# Mutating a nanobody against an alpha-L-rhamnosidase domain protein

The target is an alpha-L-rhamnosidase C-terminal domain-containing protein from Acidobacteriota: MLRLVAGIRPAAPQFSEIVIEPHLGHLQNVTATMPHPKGRIDVSYTAQSGGGTSAKIAVPEGVPARLIWKGRTYSLRSGAQTLQLP

The starting nanobody, numbered sequentially along its chain, is: QVQLVESGGGLVQAGGSLRLSCAVSGRTFSRIDMGWFRQAPGKEREFVAGISSGNGLTYVADSAKGRFTISRDNAKNSVYLQMDSLKPEDTALYYCAAFAGDVAYEVGNEDGYDYWGQGTQVTVSS

Predicted complex (target, then binder):
């Protein structure tokens, strides 16, 4: 349930690439984790009072990852990062 | 702090191929994400293809999918755009662009790129 809303999935064999495509609906705060062979994937989404969404994302070292948000594609870095999404 | 020099543009007949090159200097190339954009006369600049750092992911715009391939050679500090099955609609000034930050960015949005080359002209005759 929560993992489907947070949208973390493999995009290549053996989880060698990560896609994050959340479907939050009207949820104000969503936090999820997913195991990965190279380290845990963490996501946290918080709706902002002025509009948009703050996303905190942790991606294991050495695993390419992208975020898809409302048709936009973001290239992610390894490690912890924060994005301000429209 | 990052310099980009495009080359490989020119005149080609429809159905032909060109390979664009972008030489990168000024920073550790392996940590730099790269993109190709193009601008036809009277049109807004549009995303063509991108490649993330390292052995990174590639992204190709729908208009170029199946025809253009982006690649990088970290030993030569270079990014390439192989353009096959060229059409007159591909006529444009092609720009190499770089994002050298250590944060996430929107791949298809030109505003996310910090450094730009001067462009190389591609002209496809019918």
């Amino acid at each position: 349930m929560l993992r489907l809303v947070a949208g973390i999935r493999p995009a290549a064999p053996q989880f060698s690439e990560i896609v994050i495509e959340p479907h939050l609906g009207h949820l104000q705060n969503v936090t999820a984790t997913m195991p990965h062979p190279k380290g845990r994937i963490d996501v946290s989404y918080t709706a902002q009072s002025g509009g948009g969404t703050s996303a905190k994302i942790a991606v294991p070292e050495g695993v390419p990852a992208r975020l898809i948000w409302k048709g936009r594609t973001y290239s992610l870095r390894s490690g912890a990062q924060t994005l301000q999404l429209p | 702090q990052v310099q980009l020099v495009e080359s490989g543009g020119g005149l080609v007949q429809a159905g032909g191929s060109l390979r664009l090159s972008c030489a990168v200097s000024g920073r550790t190339f392996s940590r730099i994400d790269m993109g190709w954009f193009r601008q036809a006369p009277g049109k807004e600049r549009e995303f063509v293809a991108g490649i993330s750092s390292g052995n990174g992911l590639t992204y190709v715009a729908d208009s170029a999918k199946g025809r253009f391939t982006i690649s990088r050679d970290n030993a030569k500090n270079s990014v390439y755009l192989q353009m096959d099955s060229l059409k007159p609609e591909d006529t444009a000034l092609y720009y190499c662009a770089a994002f050298a930050g250590d944060v996430a960015y929107e791949v298809g949005n030109e505003d996310g790129y910090d450094y730009w080359g001067q462009g190389t002209q591609v002209t496809v005759s019918s």

Every structure here, and every gain, loss or tie, is a computational estimate rather than a measurement.

## D33E and A104S

Problem: The binder's Asp33, in CDR1, forms a salt bridge with target Arg77, while Ala104, in CDR3, rests against target Leu76 and Leu83. Would D33E with A104S be expected to raise or lower binding?

Solution: Lower it sharply, most likely. No reliable complex emerges, perhaps because polar serine suits the two leucines poorly.

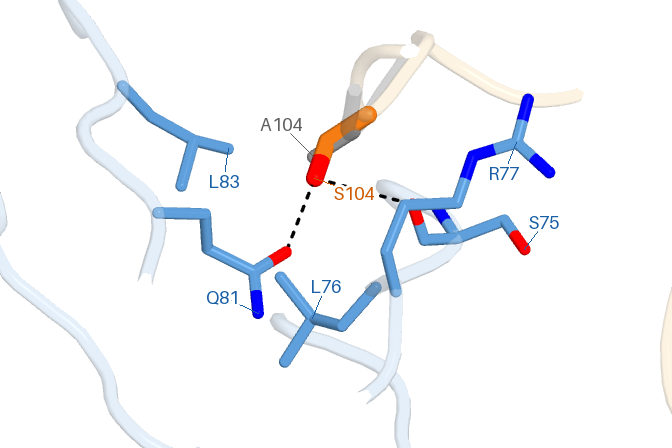
A104S near target Leu76 and Leu83, with the old side chain gray, the new one orange and target residues blue. Only one of the repeated predictions is pictured each time, with dashes for its possible hydrogen bonds; the discussion ignores those that don't recur across predictions.

## S52F and G54L

Problem: In the binder's CDR2, Ser52 grazes target Ser75 and Gly54 has no steady contact. Up, down or flat: predicted binding after S52F and G54L?

Solution: Far down, with no dependable placement. Two bulky hydrophobic groups may crowd the loop.

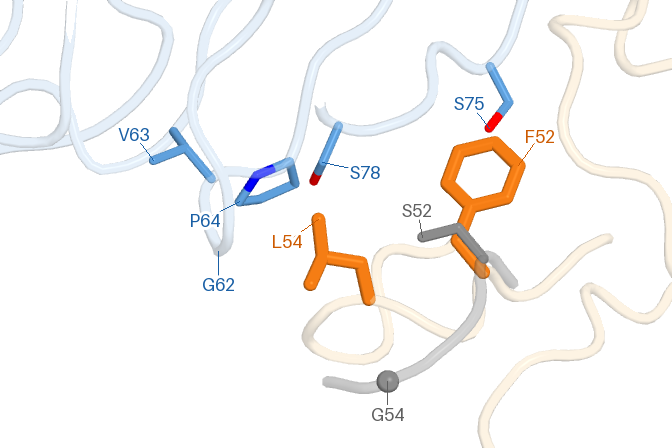
S52F and G54L with target Pro64, Ser75 and Ser78.

## Y105R and E106L

Problem: In CDR3, binder Tyr105 lies against target Ser75, their backbones hydrogen-bonded. Binder Glu106 touches target Tyr74 and forms a salt bridge with Arg72. How would you describe the predicted impact of Y105R with E106L?

Solution: Strongly negative, and the binding geometry becomes uncertain. Removing an acid and adding a base probably suits this arginine-bearing surface badly.

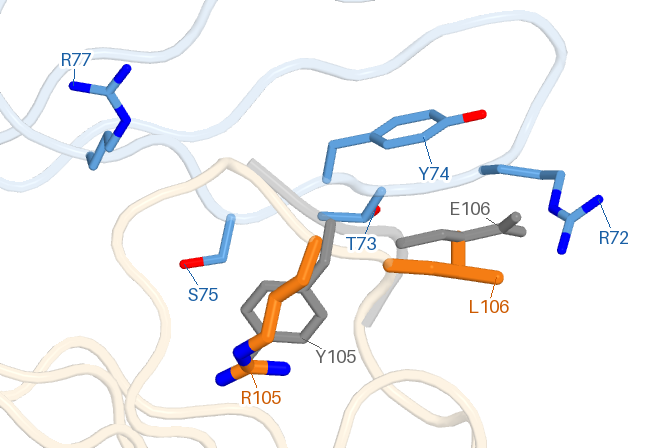
Y105R and E106L with target Arg72, Tyr74 and Ser75.

## F99E and Y105N

Problem: The binder's CDR3 sets Phe99 against target Arg77 and Tyr105 against target Ser75. Should we expect F99E with Y105N to raise or lower binding?

Solution: Lower it greatly, most likely. Glutamate could in principle pair with the arginine, but no convincing complex forms. The aromatic rings may help shape the loop.

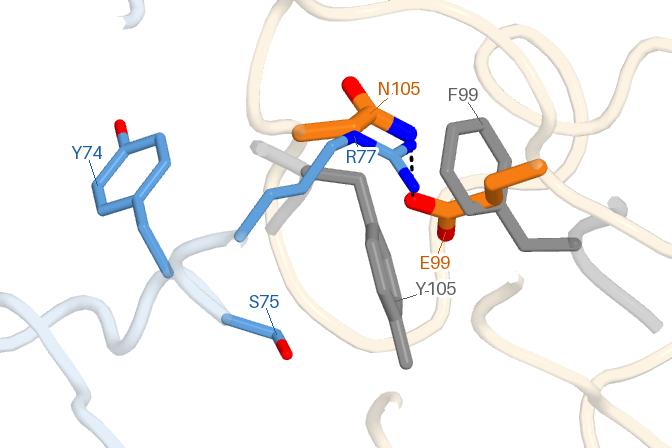
F99E and Y105N with target Ser75 and Arg77.

## D33T and G56D

Problem: Binder Asp33 pairs with target Arg77, while Gly56, in CDR2, has no steady partner. Is predicted binding up, down or flat after D33T and G56D?

Solution: Up, and this variant replaces the start as the best design so far. Neither new residue holds a target contact. Binder Ser52 gains a hydrogen bond to target Ser75 and binder Tyr59 settles against it, while binder Leu57 and Val107 leave target Glu17 and Ser75, respectively. The benefit may be indirect, and neither mutation can be credited alone.

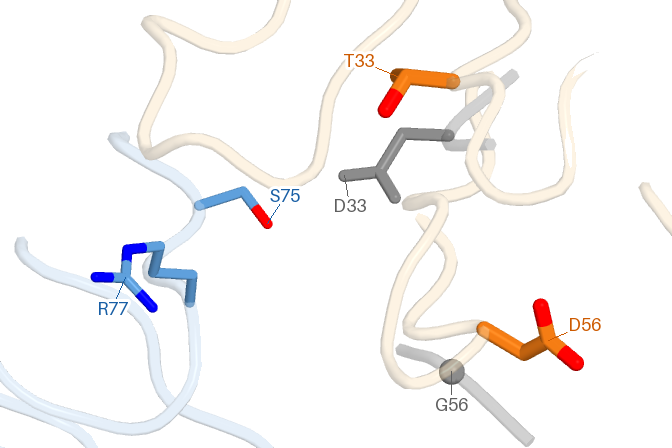
D33T and G56D with target Ser75 and Arg77.

## G54R and L57E

Problem: In CDR2, binder Gly54 has no steady contact and Leu57 leans on target Pro64. What impact would you predict from G54R with L57E?

Solution: A strongly negative one. The nanobody docks differently, its Arg54 and Glu57 merely brushing target Pro86 and Gln48. Losing leucine's hydrophobic contact may unsettle the original arrangement.

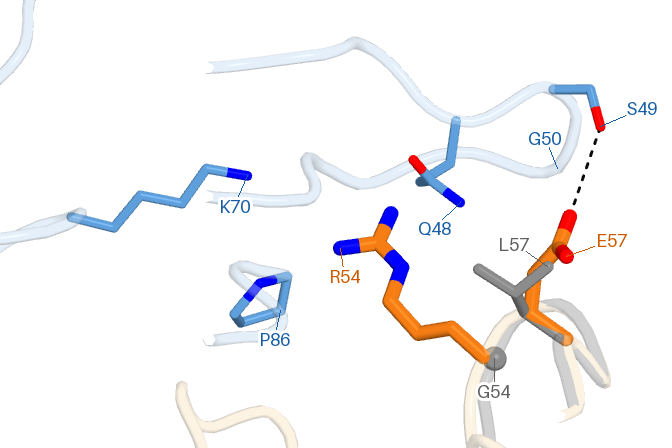
G54R and L57E with target Gln48 and Pro86, the earlier binder overlaid on the variant.

## T33D and L57E

Problem: Binder Thr33 has no steady partner, and binder Leu57 touches target Pro64. Would T33D with L57E be expected to raise or lower binding?

Solution: Lower it, most likely. Binder Asp33 regains target Arg77, and binder Glu57 touches Pro64 and pairs with target Arg66. However, Glu57 also sits near target Glu17, and that repulsion may outweigh the new salt bridges.

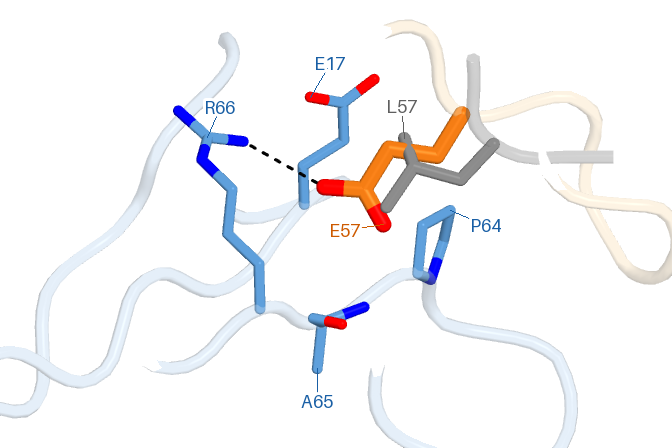
L57E with target Glu17, Pro64 and Arg66.

## I32L and T33D

Problem: Neither Ile32 nor Thr33 in the binder's CDR1 steadily touches the target. Up, down or flat: predicted binding after I32L and T33D?

Solution: About flat, so neither is kept. Binder Leu32 finds no partner, while Asp33 pairs with target Arg77. Losses elsewhere, including binder Ser52's hydrogen bond, may offset that gain.

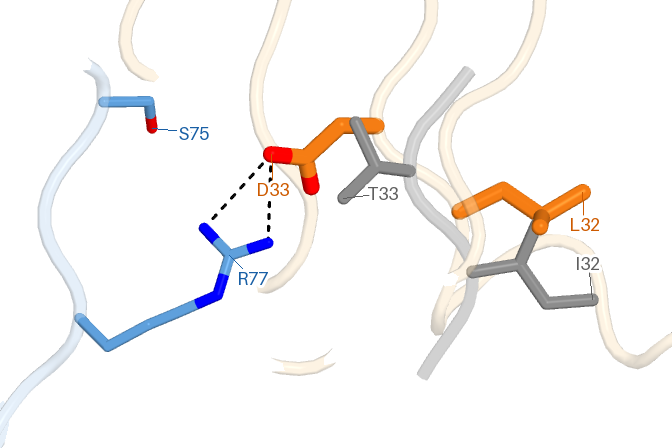
I32L and T33D with target Ser75 and Arg77.

## Y59H and D102G

Problem: Binder Tyr59, in CDR2, covers target Thr73 and Ser75, hydrogen-bonding to the latter. Asp102, in CDR3, grazes target Arg77. How would you describe the expected impact of Y59H with D102G?

Solution: Very negative, with no trustworthy complex. Histidine may lack tyrosine's reach, and glycine may loosen CDR3.

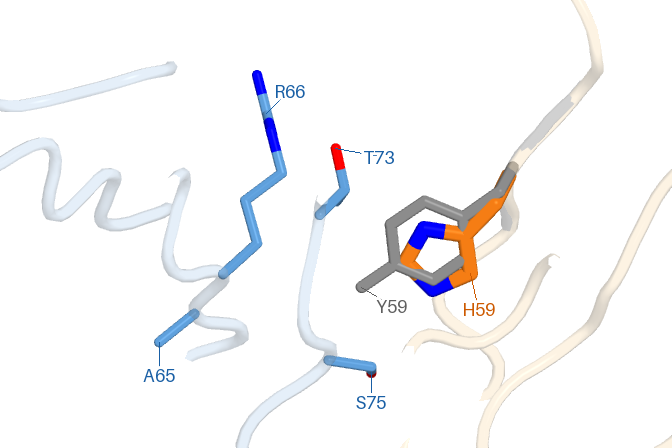
Y59H overlaid on the earlier complex, with target Thr73 and Ser75.

## L57W and Y105S

Problem: Binder Leu57 meets target Pro64, and binder Tyr105 meets target Ser75. Would you expect L57W with Y105S to raise or lower binding?

Solution: Lower it steeply, most likely, and the model cannot place the nanobody reliably. Tryptophan may be too large for its site, or serine too small to replace a ring.

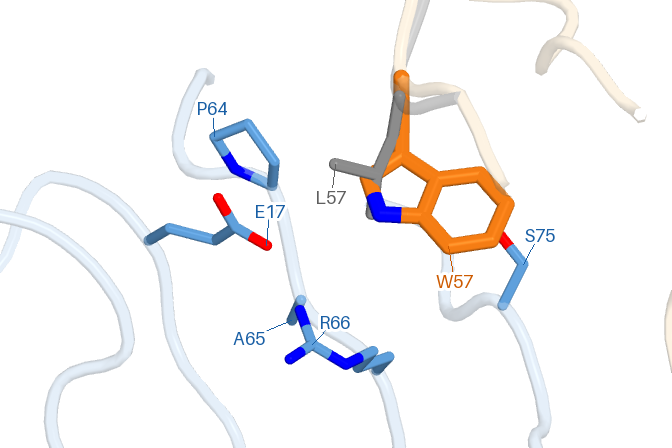
L57W overlaid on the earlier complex, with target Glu17, Pro64 and Arg66.

## L57H and E106Y

Problem: Binder Leu57 rests on target Pro64, while binder Glu106 pairs with target Arg72. Is predicted binding up, down or flat after L57H and E106Y?

Solution: Far down, without a settled geometry. Tyrosine cannot supply the salt bridge and histidine is more polar than leucine, so either could be responsible.

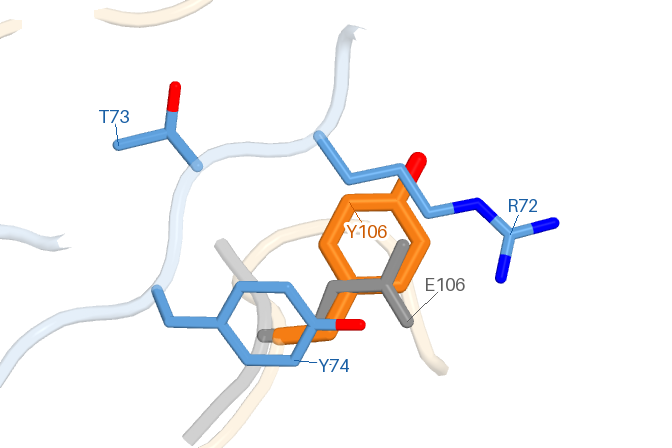
E106Y with target Arg72 and Tyr74.

## Y59T and E106W

Problem: Binder Tyr59 contacts target Thr73 and Ser75, and binder Glu106 contacts target Arg72 and Tyr74. What impact would you predict from Y59T with E106W?

Solution: A severely negative one, leaving no credible complex. Threonine probably falls short of the target strand, and tryptophan offers bulk without charge.

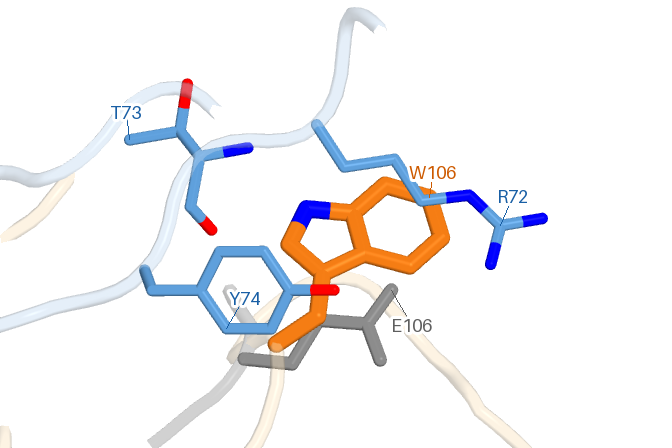
E106W with target Arg72 and Tyr74.

## N55D and A104D

Problem: Binder Asn55, in CDR2, touches target Pro64, and binder Ala104 touches target Leu76 and Leu83. Would N55D with A104D be expected to raise or lower binding?

Solution: Lower it greatly, most likely. The docking is uncertain, but burying a charge against leucines is a plausible cost.

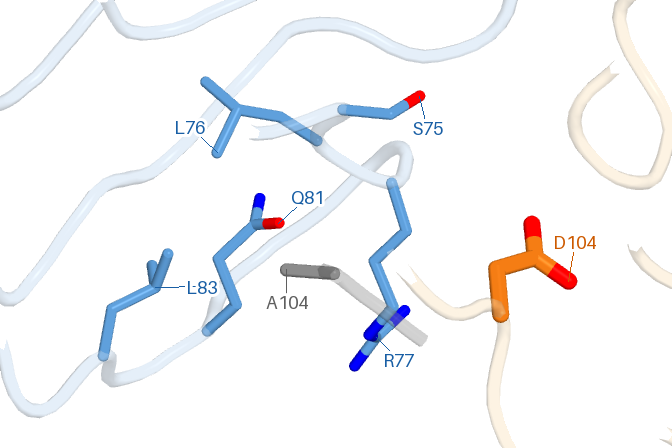
A104D overlaid on the earlier complex, with target Leu76 and Leu83.

## N55Q and Y59R

Problem: Binder Asn55 sits against target Pro64, and binder Tyr59 against target Thr73 and Ser75. Up, down or flat: predicted binding after N55Q and Y59R?

Solution: Far down, with no clear binding mode. Arginine gives up the aromatic ring and may be repelled by target Arg66.

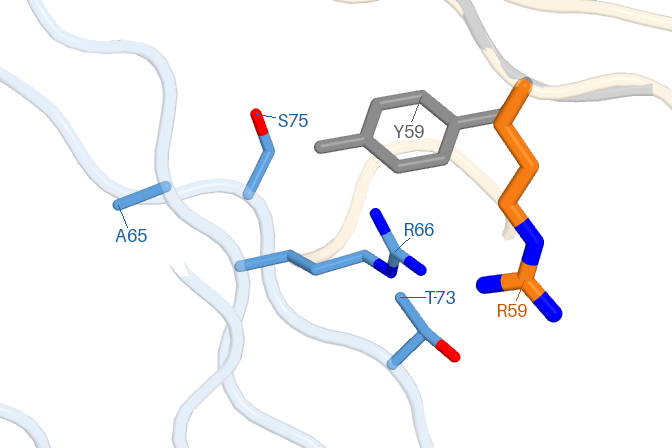
Y59R overlaid on the earlier complex, with target Arg66, Thr73 and Ser75.

## A104G and Y105I

Problem: Binder Ala104 nestles against target Leu76 and Leu83, while binder Tyr105 pairs backbones with target Ser75. How would you describe the predicted impact of A104G with Y105I?

Solution: Strongly negative. Binder Ile105 keeps the pairing and Gly104's backbone bonds to target Gln81, but binder Ser52 and Tyr59 lose their hydrogen bonds to Ser75. Backbone bonds apparently cannot make up for the missing methyl group and ring.

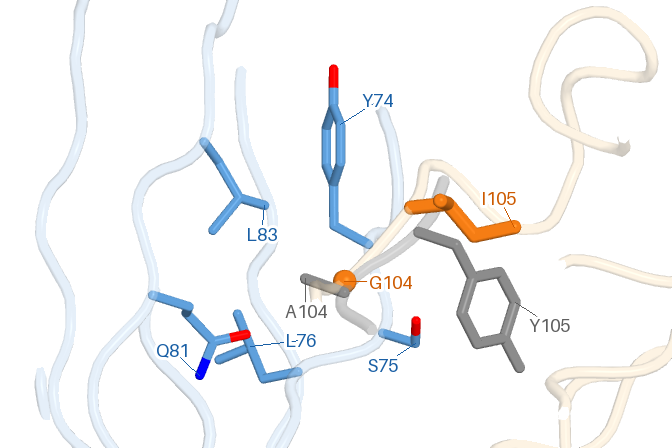
A104G and Y105I with target Ser75, Leu76, Gln81 and Leu83.

## T33D and G54R

Problem: Binder Thr33 and Gly54 both lack steady contacts. Relative to the best design so far, would T33D with G54R be expected to raise or lower binding?

Solution: Raise it, most likely, and both mutations are kept. Target Arg77 gains salt bridges from binder Asp33 and Asp102 and a hydrogen bond from binder Gly101's backbone. Binder Arg54 lies against Arg77 despite their like charges, which the surrounding acids may offset. Asp33 brings no gain alongside I32L, so Arg54 plausibly contributes, though it is never tested alone.

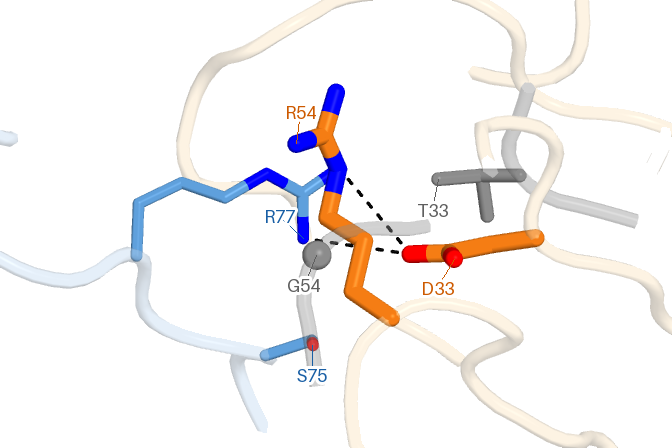
T33D and G54R with target Ser75 and Arg77.

## What the target wants

The best design overall is: QVQLVESGGGLVQAGGSLRLSCAVSGRTFSRIDMGWFRQAPGKEREFVAGISSRNDLTYVADSAKGRFTISRDNAKNSVYLQMDSLKPEDTALYYCAAFAGDVAYEVGNEDGYDYWGQGTQVTVSS

With Asp33 restored, it differs from the start only by G54R and G56D. It is predicted to bind far better, with moderate confidence in the modelled interface.

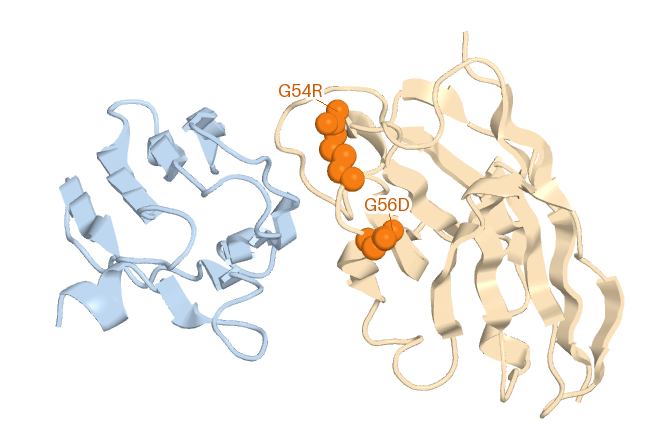
The final complex, target pale blue and binder pale orange, with side chains that differ from the start as orange spheres.

The predictions favor a binder whose Tyr105 and Val107 pair backbones with target Ser75 and Thr73. Alongside, they favor small, nonpolar Ala104 against the target's leucines and acidic Glu106 at target Arg72. In CDR2, they favor hydrophobic Leu57 on target Pro64 and aromatic Tyr59 over the target strand. Around target Arg77, they favor binder Asp33 and Asp102 together with Arg54, while any benefit of binder Asp56 is unexplained by direct contacts.

They disfavor an acid at binder position 57 and every tested replacement of binder Tyr59, Ala104, Tyr105 or Glu106. Because the mutations come in pairs, each single-position preference remains an inference.